# Side-chain changes in a minibinder against a bacterial HEPN domain-containing protein

The target is a HEPN domain-containing protein from bacteria.

Target sequence: MNALVAEWLAKAEQDYHSARRDYRARKFPNYDGAGFHAQQCIEKYLKGFLVSCGQPSAWGHDLLAITEKCLPFFPELELEKPLLALLTKFGVRYRYPGESALKADAKNAIKAMEQLRKLIREKLKLSD

Starting binder sequence: MGEYSEEERRLIRRIRRRAKRNLDIIREQYRNSGDDELREIFEEAEEGAERFFELIIDARRRR

Computed backbone of the complex, before any changes:
Amino acid sequence: MNALVAEWLAKAEQDYHSARRDYRARKFPNYDGAGFHAQQCIEKYLKGFLVSCGQPSAWGHDLLAITEKCLPFFPELELEKPLLALLTKFGVRYRYPGESALKADAKNAIKAMEQLRKLIREKLKLSD
Amino acid sequence: MGEYSEEERRLIRRIRRRAKRNLDIIREQYRNSGDDELREIFEEAEEGAERFFELIIDARRRR
Repeated sequence: MNALVAEWLAKAEQDYHSARRDYRARKFPNYDGAGFHAQQCIEKYLKGFLVSCGQPSAWGHDLLAITEKCLPFFPELELEKPLLALLTKFGVRYRYPGESALKADAKNAIKAMEQLRKLIREKLKLSD
Repeated sequence: MGEYSEEERRLIRRIRRRAKRNLDIIREQYRNSGDDELREIFEEAEEGAERFFELIIDARRRR
């Protein structure tokens, strides 16, 4: 596996675990943080995927924009655009004062992250 | 429909399951928030999933 790809995936996995910890914390759950880290996890997975295809890594936080760059190599992502759009909203909506995620919002962010992560990891087994 | 190969039927079922899981997540989020953008995303996803099945089936039959 390319070292840069491996680094992107390692950073994505840090966000994966952070999202789950924030959601599952017993005393002070952080539902905003769960949503933010869920978006970051998938952003980094998509960027790592692009690098694995010999493409420059995209920048920015709009998962749909990054996905458009992935589609020539990863057409299955077309079916995932609704979840990618949802995570993009979580990554922005709860970052600043004014709105806060409910537990149900965070749960949906975790579900979306888990499904997308599984799909991208299946695709990347070509990097193993 | 009865003319699909077993491999084609397995692919279709997998795609339908994934699309259903995705739509369930979006529907739940839309129900909780009432966000018009999420409603539009949900409606587009429903249409896109149906069109994607048709495109996959057509492509495999042209082989």

All structures and binding outcomes here are computed predictions, with none measured in an experiment.

## Round 1: Ile26 to Trp

For Ile26 to Trp, the model expects binding to fall. Ile26, on the binder's first helix, nestles against the target's Pro82, Leu83 and Leu86. With tryptophan there, the binder has no reliably predicted placement. The patch suits a compact aliphatic group and probably cannot accommodate a broad, rigid ring system, so the starting design remains the current lead.

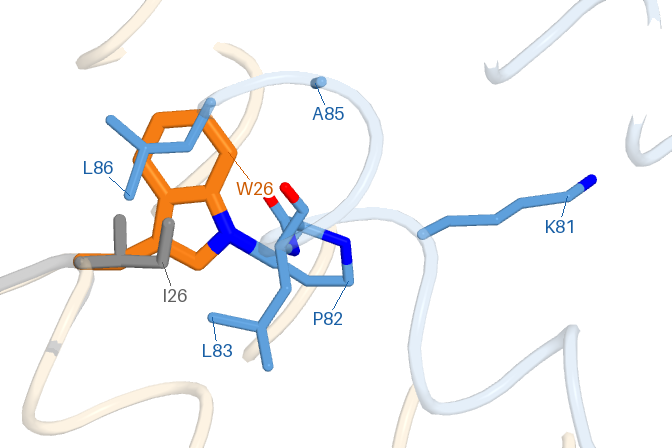
Ile26 to Trp near target Pro82, Leu83 and Leu86, with the old side chain gray, the new one orange and target residues blue. These views use one predicted model apiece and draw its polar contacts as dashes; the text follows the consensus of the predictions, so the two can differ.

## Round 2: Ile15 to Met

For the Ile15 to Met variant, the predicted strength of binding grows. Both side chains reach from the first helix to the target's Leu79, so the contact partner alone does not explain the gain. Methionine is longer and more flexible, and may mold itself better to the leucine. Met15 joins the current lead.

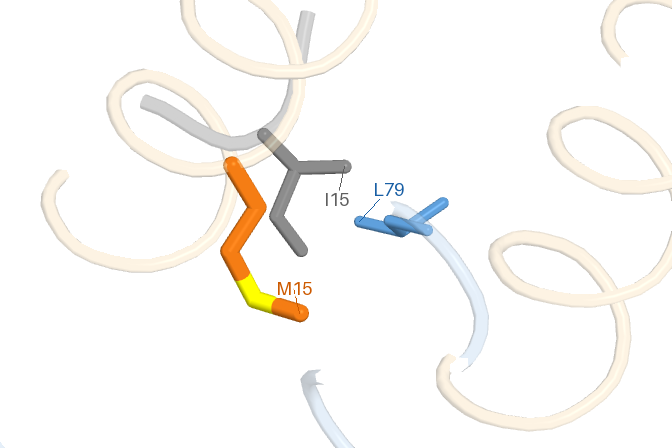
Ile15 to Met beside target Leu79.

## Round 3: Asn22 to Ile

Changing Asn22 to Ile is predicted to destabilize the complex severely. From the first helix, Asn22 hydrogen-bonds to the target's Glu80 and the backbone of Leu79 while resting against Leu83. Isoleucine's side chain cannot form hydrogen bonds, and the variant finds no dependable binding position. The site probably needs a closely fitted polar group, and Asn22 stays.

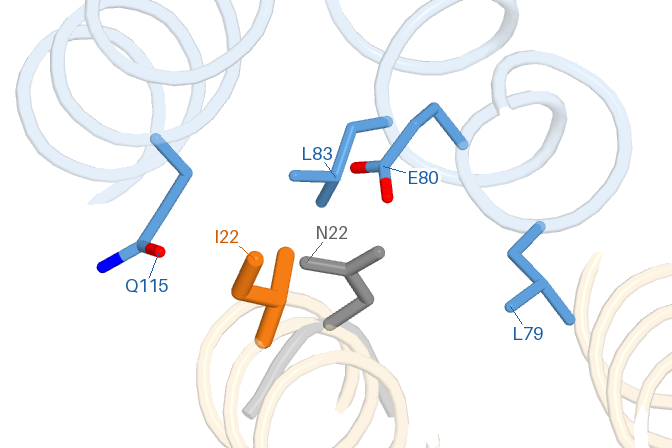
Asn22 to Ile, with the variant laid onto the earlier design's pose, near target Leu79, Glu80, Leu83 and Gln115.

## Round 4: Phe53 to Ile

The computed binding call for Phe53 to Ile is a large gain. On the binder's second helix, both residues touch the target's Leu79. Elsewhere, binder Leu38 picks up target Leu86, while binder Ile41 leaves target Ala85. These distant shifts suggest that the smaller side chain lets the helix settle differently, though they do not fully explain so large an effect. Ile53 is carried forward.

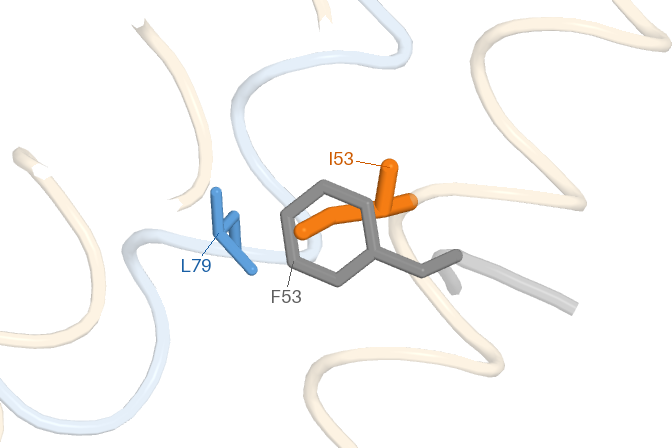
Phe53 to Ile beside target Leu79.

## Round 5: Arg51 to Lys

For Arg51 to Lys, the model expects binding to hold. Neither residue at this second-helix position makes lasting contact with the target, and the positive charge is preserved. A hydrogen bond from binder Arg21 to target Gln115 disappears at no evident cost. The current lead keeps Arg51.

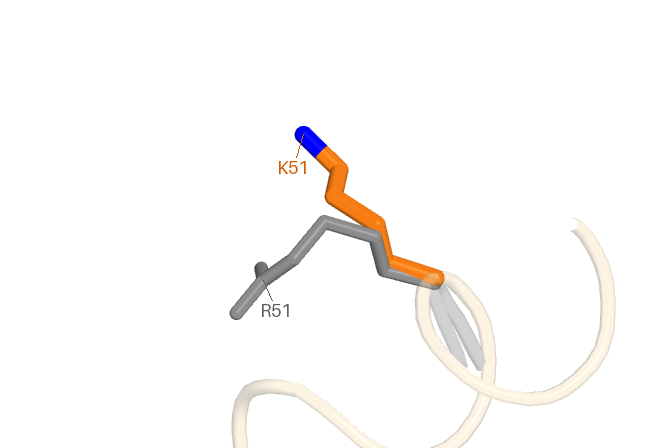
Arg51 to Lys, with no target residue close enough to draw.

## Round 6: Phe52 to Tyr

For the Phe52 to Tyr variant, predicted binding persists at about the same strength. Either ring lies against the target's Glu78 and Leu79 from the second helix, and tyrosine's hydroxyl finds no hydrogen-bond partner on the target. The bond from binder Arg21 to target Gln115 again drops out. Phe52 is retained.

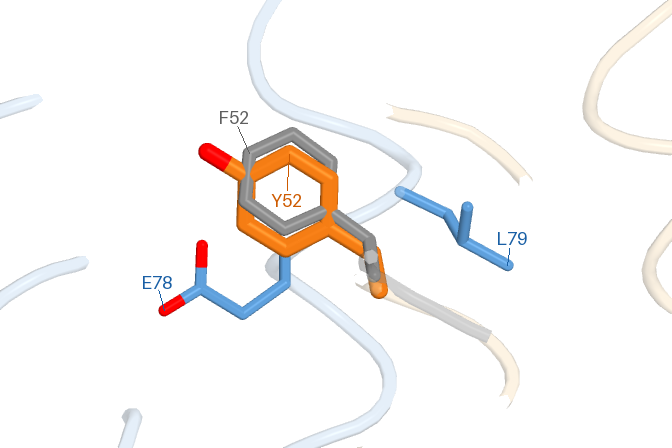
Phe52 to Tyr beside target Glu78 and Leu79.

## Round 7: Glu28 to Gln

Changing Glu28 to Gln leaves the modelled stability of the complex essentially unchanged. Glu28, on the first helix, forms a salt bridge with the target's Lys111, whereas neutral glutamine only grazes Asn108 and Lys111. The bridge seems to contribute little, as is common for charge pairs exposed to water. The change is not adopted.

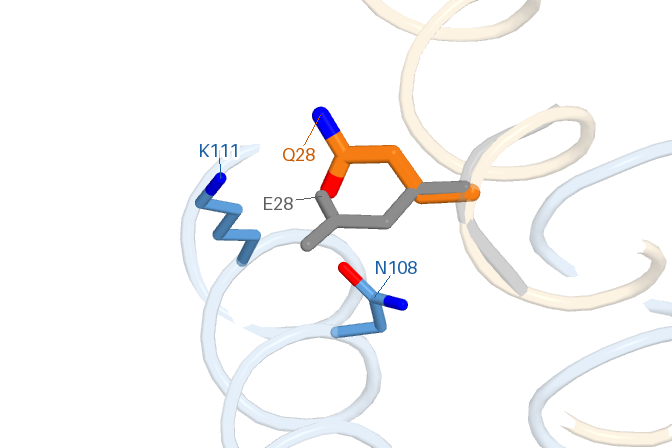
Glu28 to Gln near target Asn108 and Lys111.

## Round 8: Ile25 to Tyr

The computed binding call for Ile25 to Tyr is a heavy loss. Ile25 extends from the first helix to fit among the target's Leu83, Asn108 and Lys111. With tyrosine, the binder's placement becomes uncertain. The long, stiff side chain probably crowds a space that isoleucine already fills, so Ile25 stays.

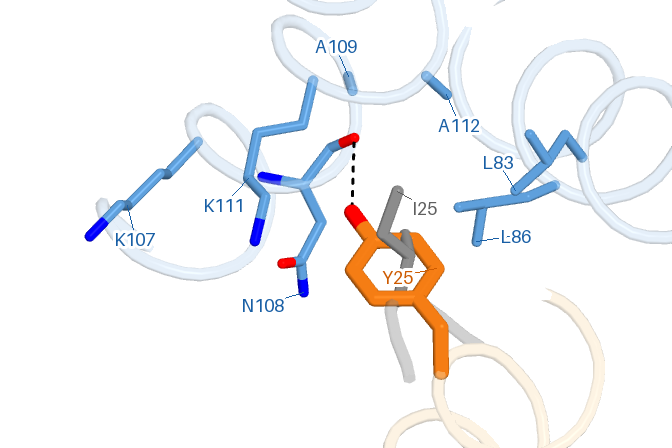
Ile25 to Tyr among target residues including Leu83, Leu86, Asn108 and Lys111.

## Round 9: Ala49 to Met

For Ala49 to Met, the model expects binding to rise. This second-helix position only brushes the target's Leu79, both before and after, so the contacts leave the gain unexplained. Methionine might fill space beside the interface or support neighboring binder side chains. The current lead now carries Met15, Met49 and Ile53.

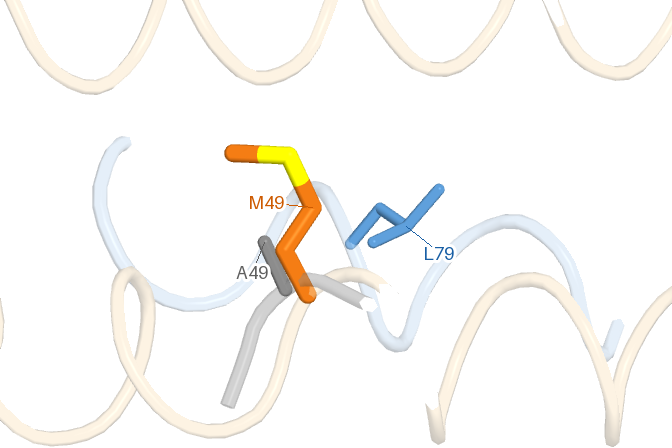
Ala49 to Met near target Leu79.

## Round 10: Ile56 to Glu

For the Ile56 to Glu variant, the predicted strength of binding shrinks sharply. Ile56, late in the second helix, covers the target's Pro75, Glu76 and Leu79. Glutamate maintains none of these contacts, and binder Ile53 also loses hold of Leu79. A carboxylate is costly to bury and may be repelled by target Glu76, which could push this end of the helix away. Ile56 is kept.

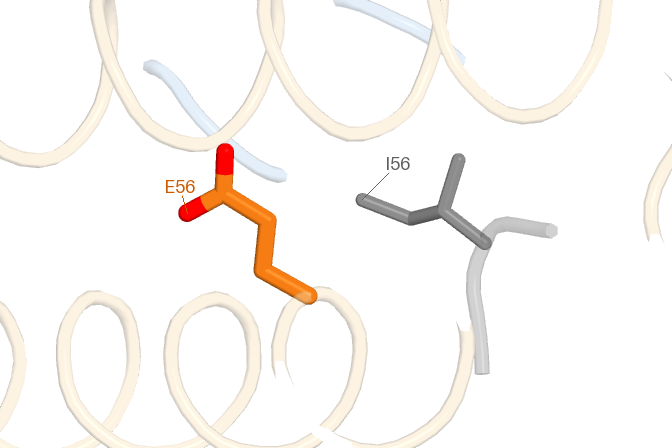
Ile56 to Glu, with the old binder laid onto the new pose and no target residue close enough to draw.

## Round 11: Met15 to Val

Changing Met15 to Val is predicted to destabilize the complex. Valine still touches the target's Leu79, but the surrounding interface rearranges. Binder Asn22 gains a hydrogen bond to the backbone of Leu79, and binder Ile41 and Met49 gain contact with target Ala85 and Leu79, respectively. Meanwhile, binder Arg18, Ile26 and Glu37 lose their packing with target Leu119, Leu83 and Lys89, respectively.

Methionine has outperformed both isoleucine and valine here, suggesting that a long, unbranched side chain fits best. Met15 remains.

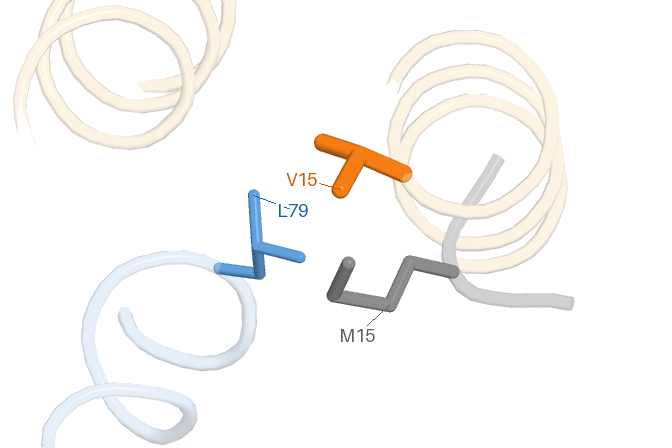
Met15 to Val beside target Leu79.

## Round 12: Asn22 to Trp

The computed binding call for Asn22 to Trp is a large loss. In the current lead, Asn22 hydrogen-bonds to the target's Glu80 and Gln115 and touches Leu83. Tryptophan, like isoleucine earlier, yields no trustworthy arrangement of the complex. Its ring can donate a hydrogen bond but is probably far too bulky to replace the small amide. The change is dropped.

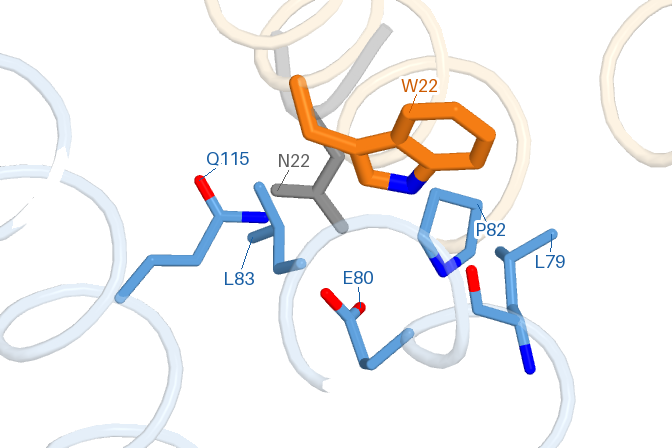
Asn22 to Trp near target Leu79, Glu80, Pro82, Leu83 and Gln115.

## Round 13: Phe52 to Tyr

For Phe52 to Tyr, now tested with Met49 present, the model expects binding to hold. The ring keeps its contacts with the target's Glu78 and Leu79, and binder Arg18 adds packing against target Glu80 without a clear benefit. The site appears indifferent to the hydroxyl, and the current lead keeps Phe52.

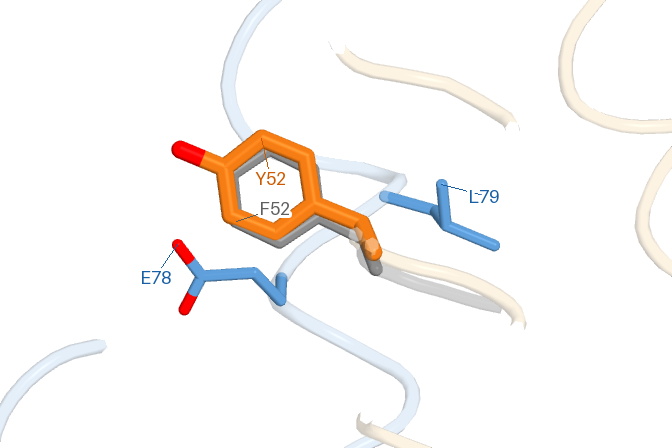
Phe52 to Tyr alongside target Glu78 and Leu79.

## Round 14: Glu37 to Asp

For the Glu37 to Asp variant, the predicted strength of binding stays about level. Near the start of the second helix, Glu37 both leans against the target's Lys89 and forms a salt bridge with it. The shorter aspartate gives up the packing but preserves the bridge, suggesting that the extra length matters little. Glu37 stays.

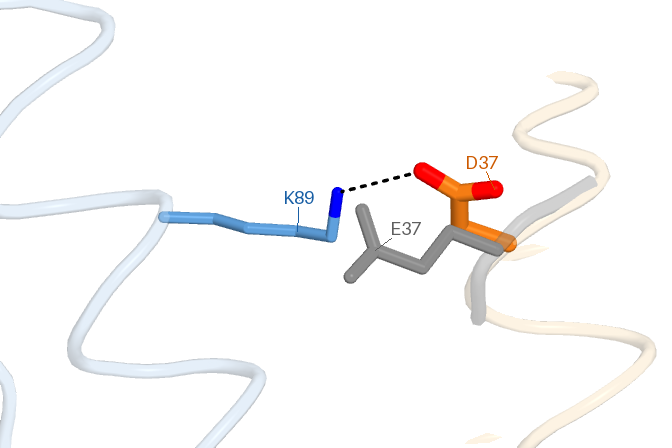
Glu37 to Asp beside target Lys89.

## Round 15: Asn22 to His

Changing Asn22 to His is predicted to destabilize the complex greatly. Histidine preserves the hydrogen bonds to the target's Glu80 and Gln115, still touches Leu83, and also presses against Gln115. However, binder Arg18, a helical turn away, loses its hydrogen bond to the Gln115 backbone and its contact with target Leu119.

Hydrogen bonding alone therefore seems insufficient. Isoleucine, tryptophan and histidine are all bulkier than asparagine, so the site probably demands small size as well as polarity. Asn22 is retained.

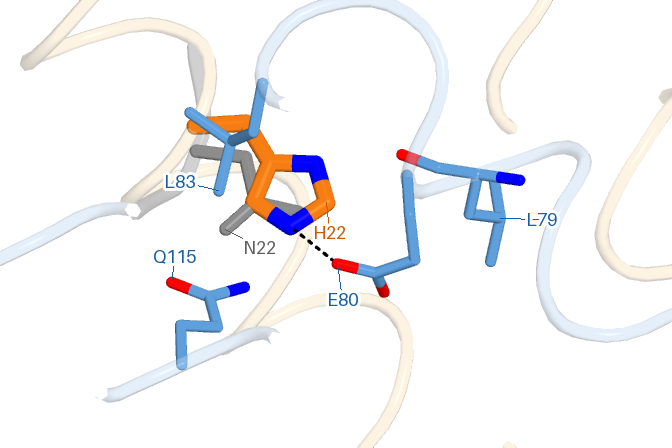
Asn22 to His near target Leu79, Glu80, Leu83 and Gln115.

## Round 16: Arg51 to Lys

The computed binding call for Arg51 to Lys, this time with Met49 present, is no real change. Again, neither side chain engages the target steadily, which likely explains why the two are interchangeable. The current lead stands.

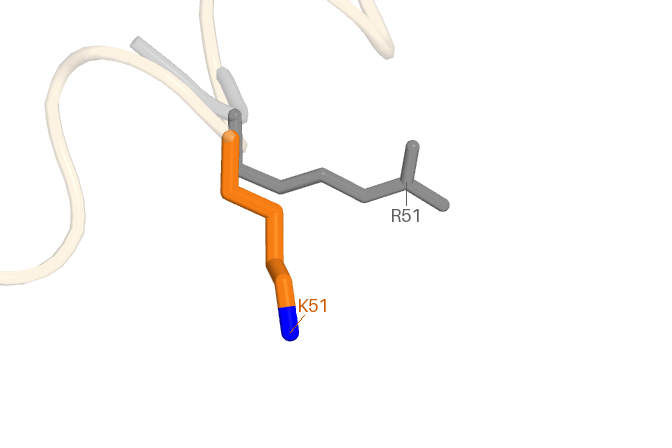
Arg51 to Lys, with no target residue near enough to show.

## Round 17: Glu28 to Gln

For Glu28 to Gln, the model expects binding to hold. In the current lead, Glu28 now only skims the target's Asn108 and Lys111, while glutamine hydrogen-bonds to Lys111. Neither losing a salt bridge in round 7 nor gaining a hydrogen bond here has much effect, so this position seems peripheral. Glu28 stays.

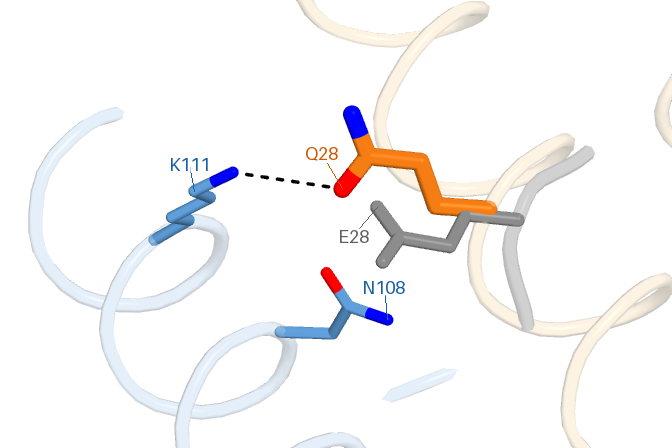
Glu28 to Gln beside target Asn108 and Lys111.

## Round 18: Ile26 to Tyr

For the Ile26 to Tyr variant, the predicted strength of binding shrinks. Tyrosine keeps contact with the target's Pro82 and Leu86 but misses Leu83. Binder Glu37 and Leu38 also lose their packing with target Lys89 and Leu86, respectively, although binder Arg18 gains some with target Glu80. As with tryptophan, an aromatic ring appears to fit this patch poorly, and Ile26 is kept.

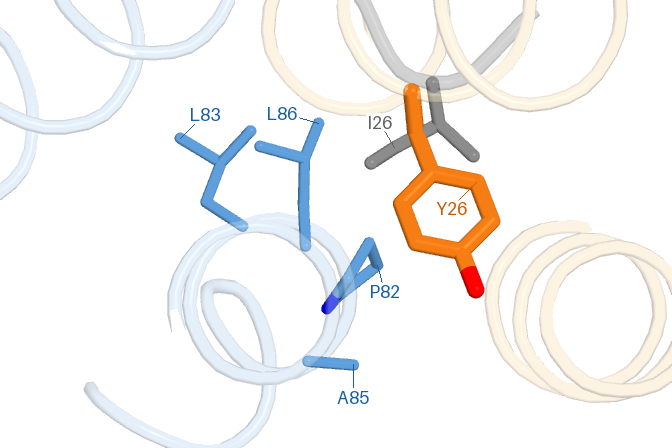
Ile26 to Tyr near target Pro82, Leu83, Ala85 and Leu86.

## Round 19: Arg63 to Val

Changing Arg63 to Val leaves the modelled stability of the complex about the same. At the binder's C-terminal tail, Arg63 hydrogen-bonds to the backbone of the target's Pro72 and touches Pro75, but also sits near the positively charged Lys123. Valine makes no lasting target contact. Relief from repulsion may offset the lost interactions, or the tail may simply matter little. Arg63 remains.

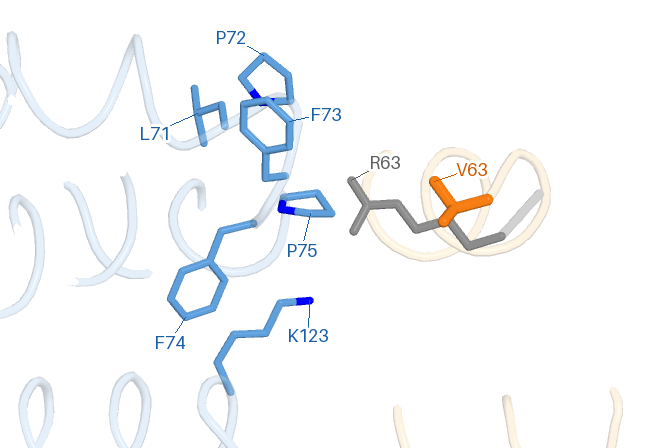
Arg63 to Val near target Pro72, Phe73, Pro75 and Lys123.

## What this target wants from a binder

The best design is the lead from round 9, combining Ile15 to Met, Phe53 to Ile and Ala49 to Met. Its interface is confidently modelled, and it is predicted to bind far better than the starting design.

Final binder sequence: MGEYSEEERRLIRRMRRRAKRNLDIIREQYRNSGDDELREIFEEAEEGMERFIELIIDARRRR

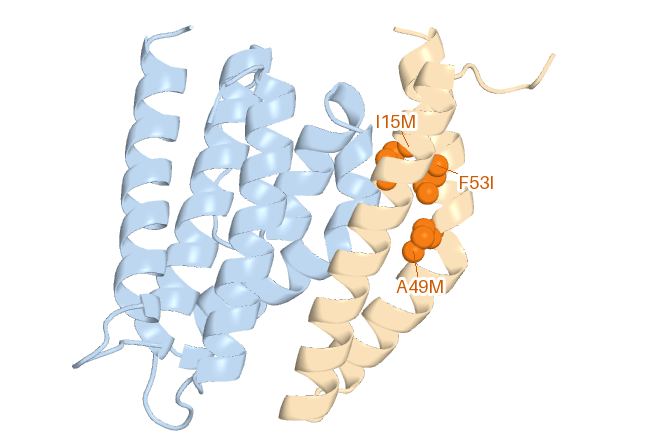
The whole final complex, with the target pale blue, the binder pale orange and side chains that differ from the start as orange spheres.

The predictions favor well-fitted nonpolar side chains around the target's Leu79, where every improvement lies. On the binder, that means flexible methionine at 15 and 49, isoleucine rather than phenylalanine at 53, and isoleucine at 56, with either phenylalanine or tyrosine at 52. Along the target's Pro82, Leu83 and Leu86 patch, they favor compact isoleucines at binder positions 25 and 26. Between these regions, binder position 22 prefers asparagine, a small polar residue that reaches target Glu80 and Gln115.

Charged and polar contacts complete the modelled interface. Binder Arg14, Arg18 and Arg60 pair with target Glu122, Glu80 and Glu76, respectively. Binder Asp35 pairs with target Lys89 and Arg93, and binder Gln29 hydrogen-bonds to target Asp105 and Asn108. None of these binder residues is varied, so their individual value is unknown. Binder position 37 accepts either acidic residue opposite target Lys89, and positions 28, 51 and 63 tolerate the changes tried.

The predictions argue against aromatic rings at binder positions 25 and 26, bulkier replacements for Asn22, short branched side chains at 15, and a negative charge at 56.